# An antibody Fv against a putative Erwinia immunity lipoprotein

The target is a putative T6SS immunity periplasmic lipoprotein from Erwinia, possibly a single domain of it.

Target sequence: MKKSLFLFMVMMLLSGCGLQDYPVFRYQGEVFVPDDNLVCIKSASNDMLTFYTISSTEDDHKTDLAVGRDIKKQYPDTCIRLVLTPGVEYTMLYILNGVKYRVVFDSNGTINRSP

Starting Fv, numbered sequentially along each chain: VH: EVQLQESGPSLVKPSQTLSLTCSVTGDSITSNYWSWIRKFPGNKLEYMGYINYDGYTVYHPSLKSRISITRDTSKNQHYLQLSSVTTEDTATYYCANRNLVYWGEGTLVTVSA VL: DIVLTQSPATLSVTPGDSVSLSCRASQSIFFELHWYQQKSHESPRLLIKYAKYRASGIPSRFSGSGSGTDFTLSINSVETEDFGMYFCQQSVNDSYTFGGGTKLEIK

Predicted starting complex, target first:
Amino acid sequence: MKKSLFLFMVMMLLSGCGLQDYPVFRYQGEVFVPDDNLVCIKSASNDMLTFYTISSTEDDHKTDLAVGRDIKKQYPDTCIRLVLTPGVEYTMLYILNGVKYRVVFDSNGTINRSP
Amino acid sequence: EVQLQESGPSLVKPSQTLSLTCSVTGDSITSNYWSWIRKFPGNKLEYMGYINYDGYTVYHPSLKSRISITRDTSKNQHYLQLSSVTTEDTATYYCANRNLVYWGEGTLVTVSA
Amino acid sequence: DIVLTQSPATLSVTPGDSVSLSCRASQSIFFELHWYQQKSHESPRLLIKYAKYRASGIPSRFSGSGSGTDFTLSINSVETEDFGMYFCQQSVNDSYTFGGGTKLEIK
């Protein structure tokens, strides 16, 4: 019961029950991977990055592997150091100019789309 | 390992449509962006455009009126069509992934009467 | 369109020499500059990505540097297999462009 109430409250904070099947971070993000320990968010130079989280399939997205909250960064200062394991799928959620993006990627910088 | 192979006719007449196929093995075409590049005589490389994982395309502005990039996810192939060709479209055509790490072998297409 | 200007057009060297190839962008591309090698009858091969990161399997004698508008590919102690064409390419926008190339040839 407490777990169900908590989940219901989170879904309501994320803009309502009718959108439960769509993540709040619904816009397609764009990242690139210059090296297997660096992932970068690409944007226009005036766009302000204020939030990001990265999680992976290694633990079913239970923990944040990297997080930035209440930050103020602009490209090209939007690279995140994280060792990327081959064969692992990563998800980044980020806020750029107030817009909420989601991107799924791997250690090669391939952007993946789940069915 | 990821491999790309271009196929299609090596000779096309002016005003016809150039049609090429890129066959991808070792990865699903729905997991990446796929590009076409051409190399003219004289070693000039031109990026032609790409198709992303959900079918969205971006084309070089100079080609936008003549180019089409499409895909068939069931065959794991993507395609280039370039209409109204002239002899100036004679080039070696390559398919590649978006970040240009994996390249096909290239196929020479000659446009002549 | 972002123009990439490579110089010199041709570079004649003896194996063992160290060389530098230049690529200059018409506007800032930050660090989004990539270097390719193309030998006769082969496809382009990625050498350096994002100005300074060697691609997988590329020997350490290849290195890249630069940011903004001015970029350099360096080859320390050229080997006989290194002769061929070298191209730079920018990815800062969806209209990717290539430099005109530098031919590295034996003296």

Every structure here is computed rather than measured, as is every judgment that a mutation strengthens, weakens or preserves binding.

## The CDR2 loops and their neighbors

Once heavy-chain Y53L and light-chain Y53I are introduced, the first candidate becomes a far weaker predicted binder than the starting design. Originally, heavy-chain Tyr53 in CDR-H2 hydrogen-bonds to target Gln28 and packs against Arg113, while light-chain Tyr53 in CDR-L2 lies on target Pro34 and Asp35. Branched aliphatic side chains offer neither a flat ring nor a hydroxyl, so either mutation could be costly. No reliable complex emerges, and the starting design remains the incumbent, the best so far and the parent of the next candidate.

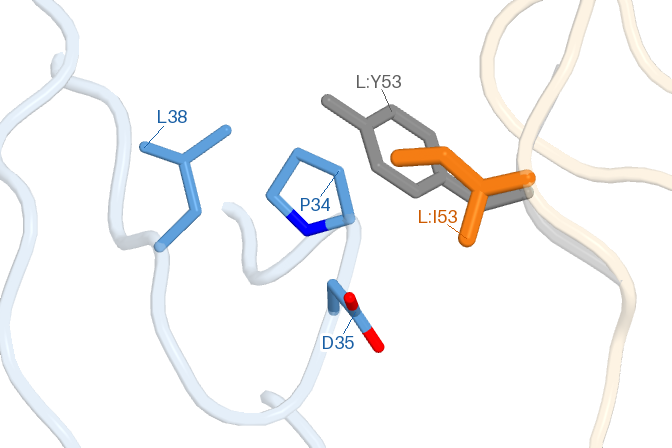
Light-chain Y53I is laid onto the earlier design's pose near target Pro34, Asp35 and Leu38, with the old side chain gray, the new one orange and target residues blue. In every panel, a dashed line is a polar contact in that particular model; the text goes by what most predictions agree on, which may be fewer bonds.

As for heavy-chain N32G/R98Q with light-chain Y53F, this candidate is predicted to bind more tightly. Light-chain Phe53 keeps the packing on target Pro34 and Asp35, suggesting that the hydroxyl is dispensable. In CDR-H1, Asn32 only grazed target Thr110, whereas Gly32 forms a backbone-to-backbone hydrogen bond with Ile111, perhaps because glycine lets the loop approach more closely. In CDR-H3, Gln98 trades arginine's salt bridge with target Glu30 for a hydrogen bond to the Gly109 backbone.

Other heavy-chain residues also engage: Ser31 hydrogen-bonds to target Asn112, Asp54 forms a salt bridge with Arg113, and Asn99 hydrogen-bonds to the Asn108 backbone. No single mutation can take the credit, and all three pass into the new incumbent.

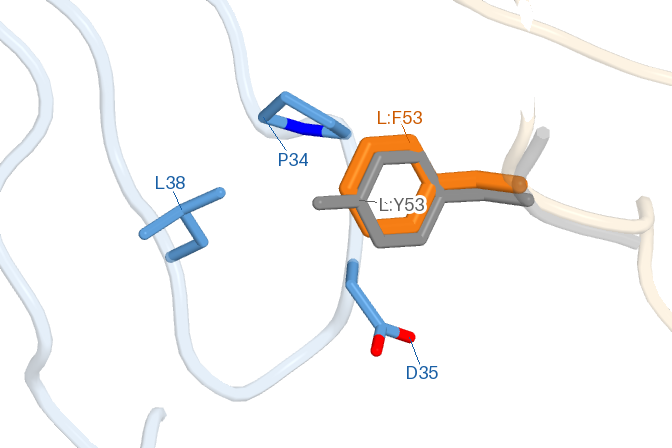
Light-chain Y53F is shown with target Pro34, Asp35 and Leu38.

## The light-chain aromatics and the adjoining polar contacts

Following light-chain F31L/F53T, predicted binding is greatly reduced. In the incumbent, Phe31 of CDR-L1 packs against target Phe32, Tyr75 and Pro76, and Phe53 covers Pro34 and Asp35. Aromatic faces pack well against proline and other rings, and the smaller leucine and threonine probably cannot cover the same surface. The candidate has no dependable pose and is set aside.

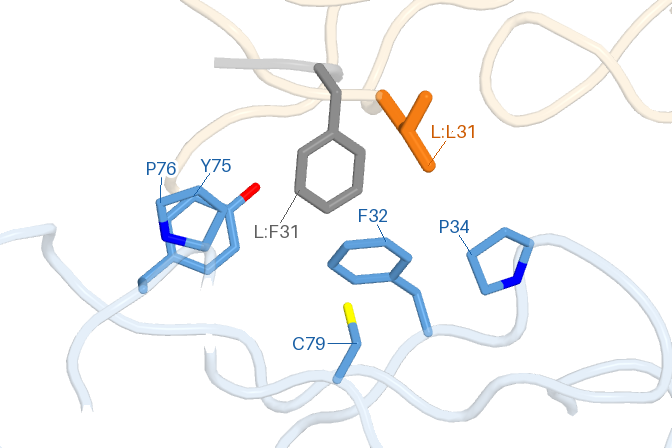
Light-chain F31L is shown with target Phe32, Pro34, Tyr75, Pro76 and Cys79.

Once heavy-chain Y53F and light-chain E32I are introduced, the Fv is expected to bind far more weakly. Heavy-chain Tyr53 packs on target Ile111 and Arg113 and hydrogen-bonds to Gln28; phenylalanine retains the ring but lacks the hydroxyl. Light-chain Glu32 packs on target Lys42 and Tyr75, forming a salt bridge with the former and a hydrogen bond with the latter, and isoleucine can make neither bond. With no credible complex to inspect, the two losses cannot be separated. The incumbent stays.

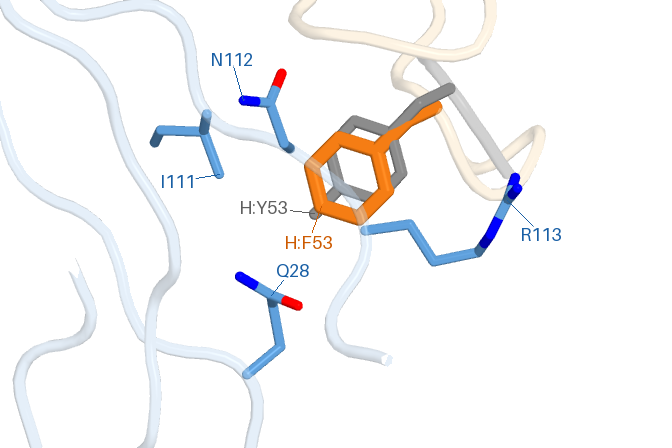
Heavy-chain Y53F is shown with target Gln28, Ile111, Asn112 and Arg113.

With heavy-chain S31Y and light-chain Y50L, the candidate is predicted to hold the target far more loosely. Heavy-chain Ser31 hydrogen-bonds to target Asn112, and a rigid tyrosine may fit poorly in its place. Light-chain Tyr50 in CDR-L2 rests on target Phe32 and Pro34, so leucine removes another ring from that patch. Either could explain the uncertain pose, and neither is kept.

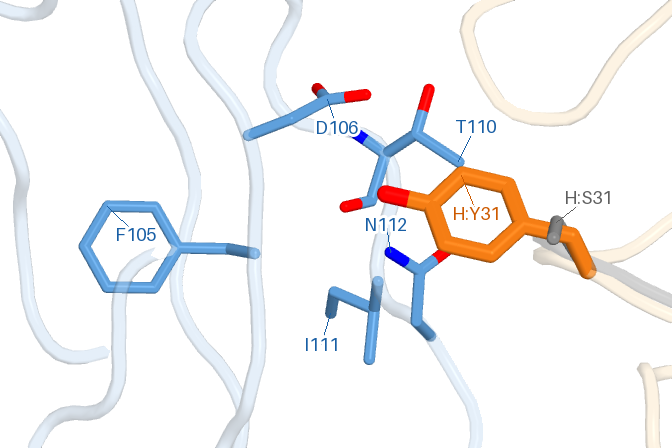
Heavy-chain S31Y is laid onto the earlier design's pose near target Phe105, Asp106, Thr110, Ile111 and Asn112.

## The heavy-chain loops and the target's C-terminal stretch

Following heavy-chain S31R/V101P, predicted binding is enhanced. Arg31 preserves serine's hydrogen bond to target Asn112, packs along Thr110 and Asn112, and reaches Asp106 to form a salt bridge. A long, flexible cation suits this polar surface with an acid at its edge. Heavy-chain Tyr53 also gains packing on target Gln28. Position 101 in CDR-H3 has no lasting target contact as either valine or proline, though proline could stiffen the loop. Arg31 is the more visible explanation, but it is not tested alone. Both mutations join the incumbent.

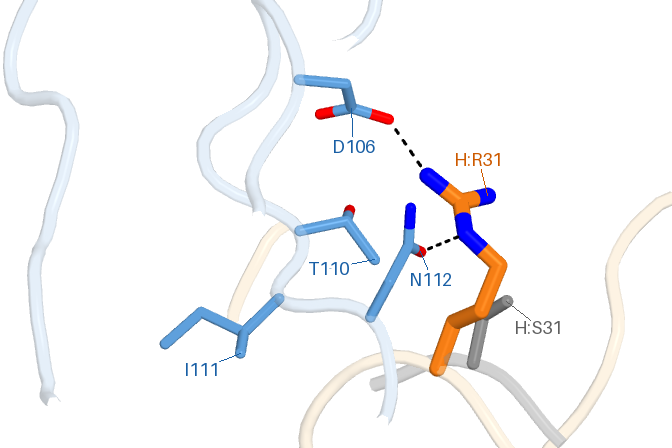
Heavy-chain S31R is shown with target Asp106, Thr110, Ile111 and Asn112.

Once heavy-chain G32N/D54E and light-chain E32M are introduced, the candidate becomes a much weaker predicted binder. Restoring heavy-chain Asn32 may disrupt the backbone hydrogen bond that Gly32 makes with target Ile111. Heavy-chain Glu54 keeps the charge that pairs Asp54 with target Arg113, but places it farther out. Light-chain Met32 lacks the carboxylate that engages target Lys42 and Tyr75. No trustworthy pose results, and the incumbent holds.

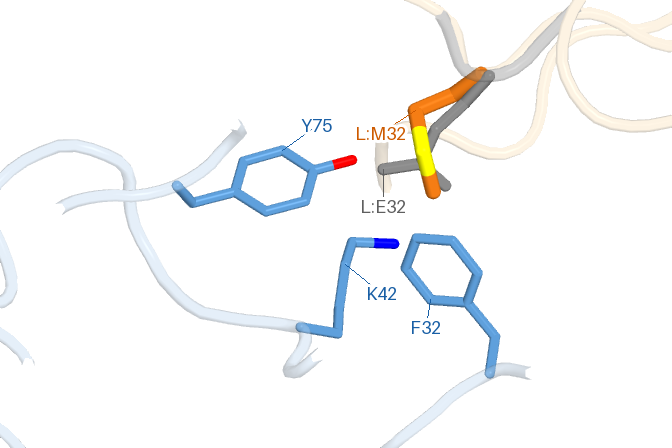
Light-chain E32M is laid onto the earlier design's pose near target Phe32, Lys42 and Tyr75.

As for heavy-chain G55I, the candidate is expected to bind about as well as the incumbent. This CDR-H2 position makes no persistent target contact before or after. Elsewhere, light-chain Lys49 gains packing on target Pro34, and heavy-chain Arg71 no longer sits near the like-charged target Arg113. Both shifts sound helpful, yet they bring no clear predicted gain, and the mutation is not retained.

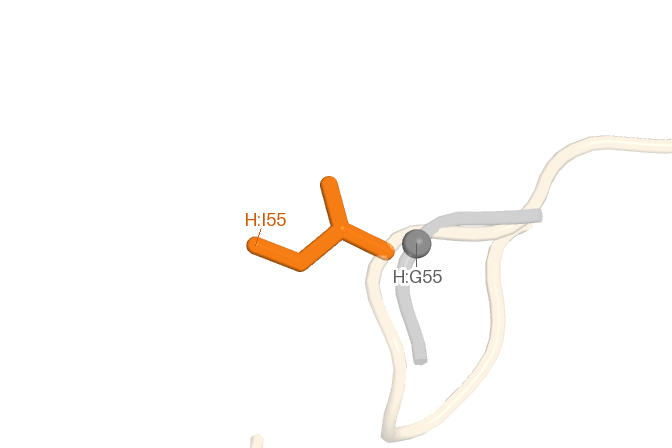
Heavy-chain G55I is shown, with no target residue close enough to draw.

Following heavy-chain D54E with light-chain K49E, modelled binding drops sharply. The salt bridge from heavy-chain Asp54 to target Arg113 again has to accommodate a longer side chain. Light-chain Lys49, a framework residue, only brushes target Val33 and Pro34, but reversing its charge puts an acid in the neighborhood of target Asp35. Repulsion or poor geometry might be responsible; the complex is too uncertain to say. Both mutations are dropped.

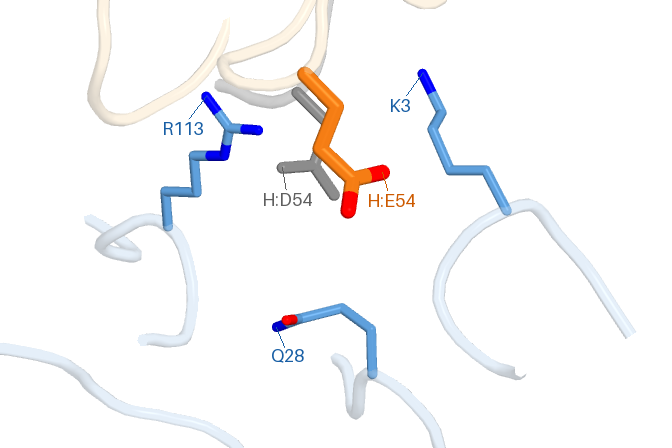
Heavy-chain D54E is laid onto the earlier design's pose near target Lys3, Gln28 and Arg113.

## CDR-L3 and the interface margins

Once heavy-chain V58F and light-chain D94S are introduced, the Fv becomes a tighter predicted binder. Neither position, in CDR-H2 and CDR-L3 respectively, touches the target consistently before or after. Heavy-chain Arg71 loses its proximity to target Arg113, but that also happened with G55I without clear benefit. The contacts therefore leave the gain unexplained. This candidate becomes the incumbent.

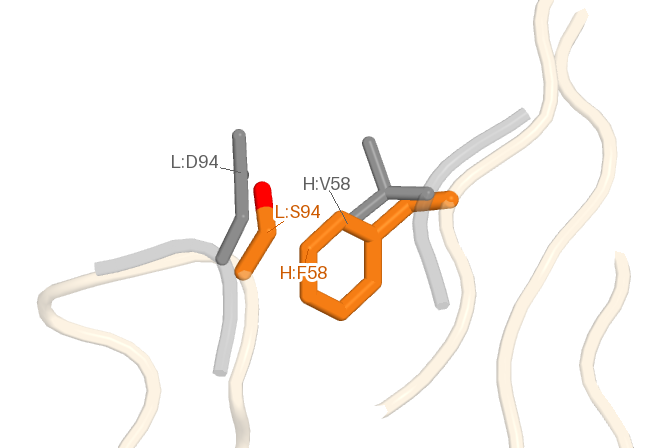
Heavy-chain V58F and light-chain D94S are shown, with no target residue close enough to draw.

With light-chain Y96R alone, the candidate is predicted to bind more tightly. Here the gain belongs to one mutation, yet neither tyrosine nor arginine at this CDR-L3 position has a stable target contact. An indirect effect on loop shape, chain pairing or overall charge is possible, but the contacts do not show one. Arg96 is carried forward.

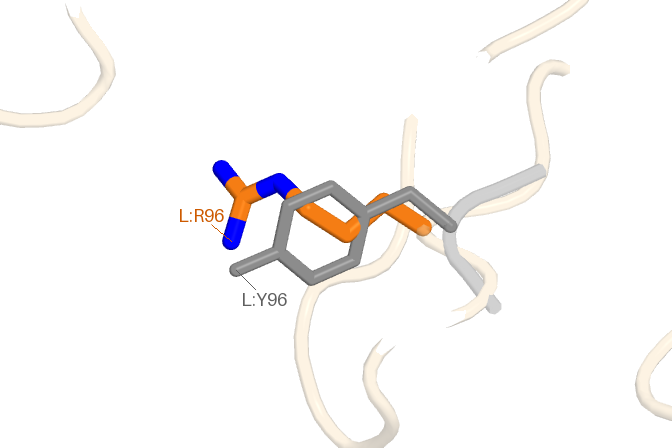
Light-chain Y96R is shown, with no target residue close enough to draw.

Following heavy-chain Y33D with light-chain V92I, predicted binding is reduced. Heavy-chain Tyr33 in CDR-H1 packs against and hydrogen-bonds to target Glu30. Asp33 loses that contact and may also repel the glutamate. Light-chain Ile92 keeps valine's backbone hydrogen bond to target Lys42 and adds packing on Tyr75. The aspartate is thus the likelier cause, although the mutations are not separated. The incumbent is unchanged.

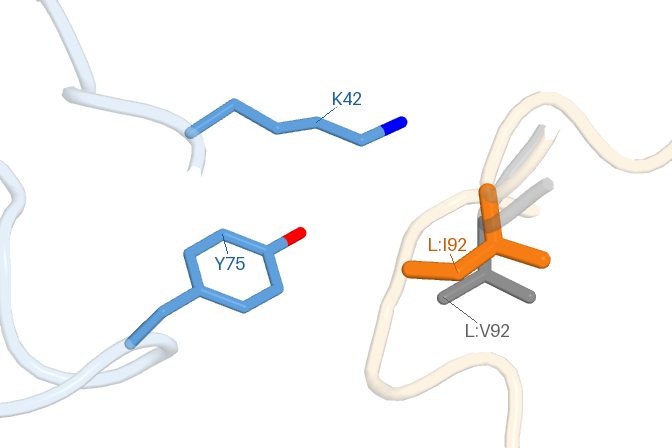
Light-chain V92I is shown with target Lys42 and Tyr75.

## Around target Lys42, Asn108 and Glu30

Once heavy-chain L100K and light-chain E32M/S91Y are introduced, expected binding becomes far weaker. Heavy-chain Leu100 in CDR-H3 packs on target Asn108, and lysine puts a charge there. The light-chain mutations both affect the hold on target Lys42: Met32 cannot form glutamate's salt bridge, and a bulky Tyr91 may disturb the backbone hydrogen bond from Ser91. The hydrogen bond from Glu32 to target Tyr75 is forfeited too. The candidate finds no convincing pose and is discarded.

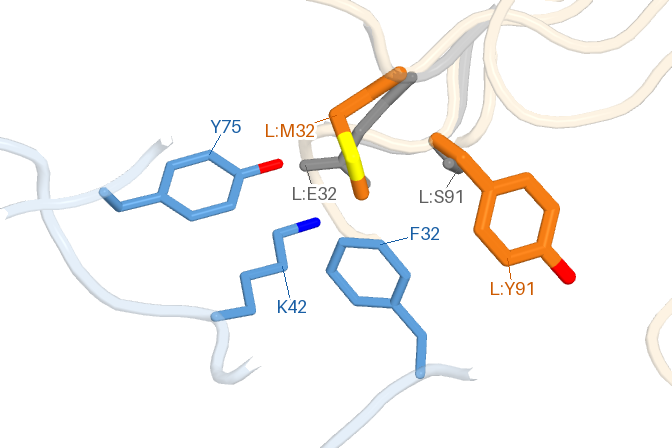
Light-chain E32M/S91Y is laid onto the earlier design's pose near target Phe32, Lys42 and Tyr75.

As for heavy-chain R31L/L100I with light-chain S91F, this candidate is predicted to bind much more loosely. Heavy-chain Leu31 cannot replace arginine's salt bridge with target Asp106 and may cover Thr110 and Asn112 less well. Heavy-chain Ile100 changes the shape presented to target Asn108, and light-chain Phe91 again adds a ring where serine's backbone meets target Lys42. The pose is unreliable, so blame cannot be divided, and the incumbent stays.

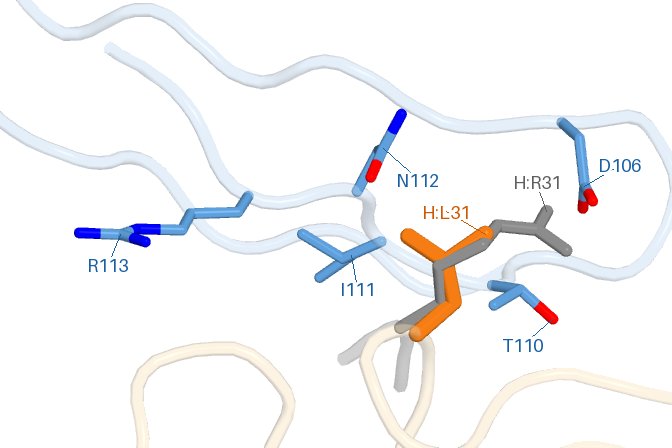
Heavy-chain R31L is laid onto the earlier design's pose near target Asp106, Thr110, Ile111, Asn112 and Arg113.

Following heavy-chain Y33H/D54S/L100R, predicted binding is essentially unaltered. His33 only skims target Glu30, and Ser54 gives up the salt bridge for a faint contact with target Arg113. Arg100 still packs on target Asn108, and heavy-chain Arg31 regains a hydrogen bond to target Asn112. Gains may be offsetting losses, but Tyr33 and Asp54 are evidently replaceable in this combination. The tolerance of Arg100 also argues against blaming positive charge for the L100K result. The candidate does not displace the incumbent.

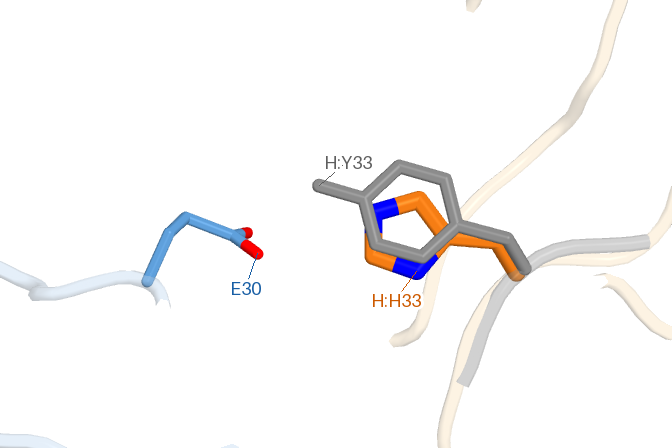
Heavy-chain Y33H is shown with target Glu30.

Once light-chain Y50I/S91E is introduced, the Fv becomes a far weaker predicted binder. Ile50 removes the ring that lies on target Phe32 and Pro34. Glu91 might seem a natural partner for target Lys42, but Ser91 bonds to it through the backbone, and a larger side chain may distort that arrangement. No well-defined complex forms in the model, and neither mutation is kept.

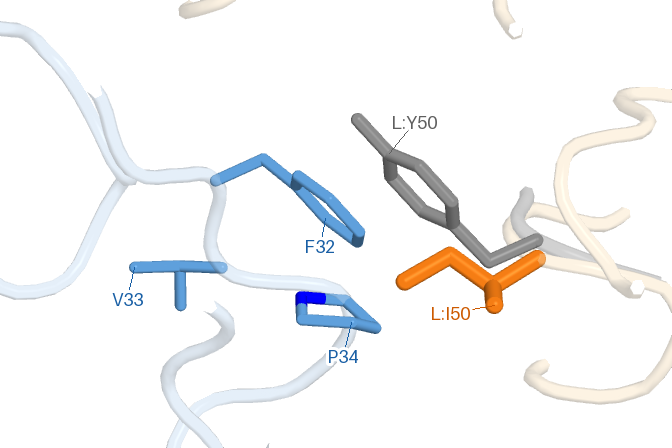
Light-chain Y50I is laid onto the earlier design's pose near target Phe32, Val33 and Pro34.

## What the target wants from a binder

The best design is the candidate that introduces light-chain Y96R. Altogether it carries heavy-chain S31R/N32G/V58F/R98Q/V101P and light-chain Y53F/D94S/Y96R. It is predicted to bind far better than the starting design, and its modelled interface is well defined.

Final sequence: VH: EVQLQESGPSLVKPSQTLSLTCSVTGDSITRGYWSWIRKFPGNKLEYMGYINYDGYTFYHPSLKSRISITRDTSKNQHYLQLSSVTTEDTATYYCANQNLPYWGEGTLVTVSA VL: DIVLTQSPATLSVTPGDSVSLSCRASQSIFFELHWYQQKSHESPRLLIKYAKFRASGIPSRFSGSGSGTDFTLSINSVETEDFGMYFCQQSVNSSRTFGGGTKLEIK

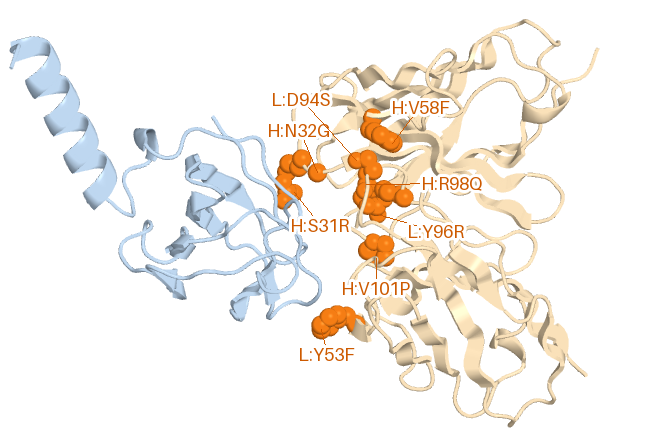
The whole final complex shows the target in pale blue and the binder in pale orange, with side chains that differ from the start as orange spheres.

On the light chain, the predictions favor aromatic rings: Phe30 on target Tyr75 and Pro76, Phe31 on Phe32, Pro76 and Cys79, Tyr50 on Phe32 and Pro34, and Phe53 on Pro34 and Asp35. They also favor light-chain Glu32 against target Lys42 and Tyr75, with a small residue at position 91 and backbone hydrogen bonds from positions 91 and 92 to Lys42.

On the heavy chain, they favor Arg31 reaching target Asp106, Gly32 pairing with the Ile111 backbone, and Tyr53 packing among Gln28, Glu30, Ile111 and Arg113, its hydrogen bond now going to Glu30. Heavy-chain Asn99 holds the target Gly109 backbone, a contact earlier made by Gln98. Heavy-chain Tyr33, Asp54 and Leu100 meet target Glu30, Arg113 and Asn108 respectively, but appear more negotiable. Residues without direct contacts can matter too, as light-chain Arg96 shows.

The predictions disfavor nonaromatic replacements for light-chain residues 31, 50 and 53, hydrophobic residues at light-chain 32, and larger ones at light-chain 91. On the heavy chain, they argue against leucine or tyrosine at 31, aspartate at 33, glutamate at 54 and loss of Tyr53. Each of these warnings comes from candidates with several mutations, so each remains an inference about the individual position.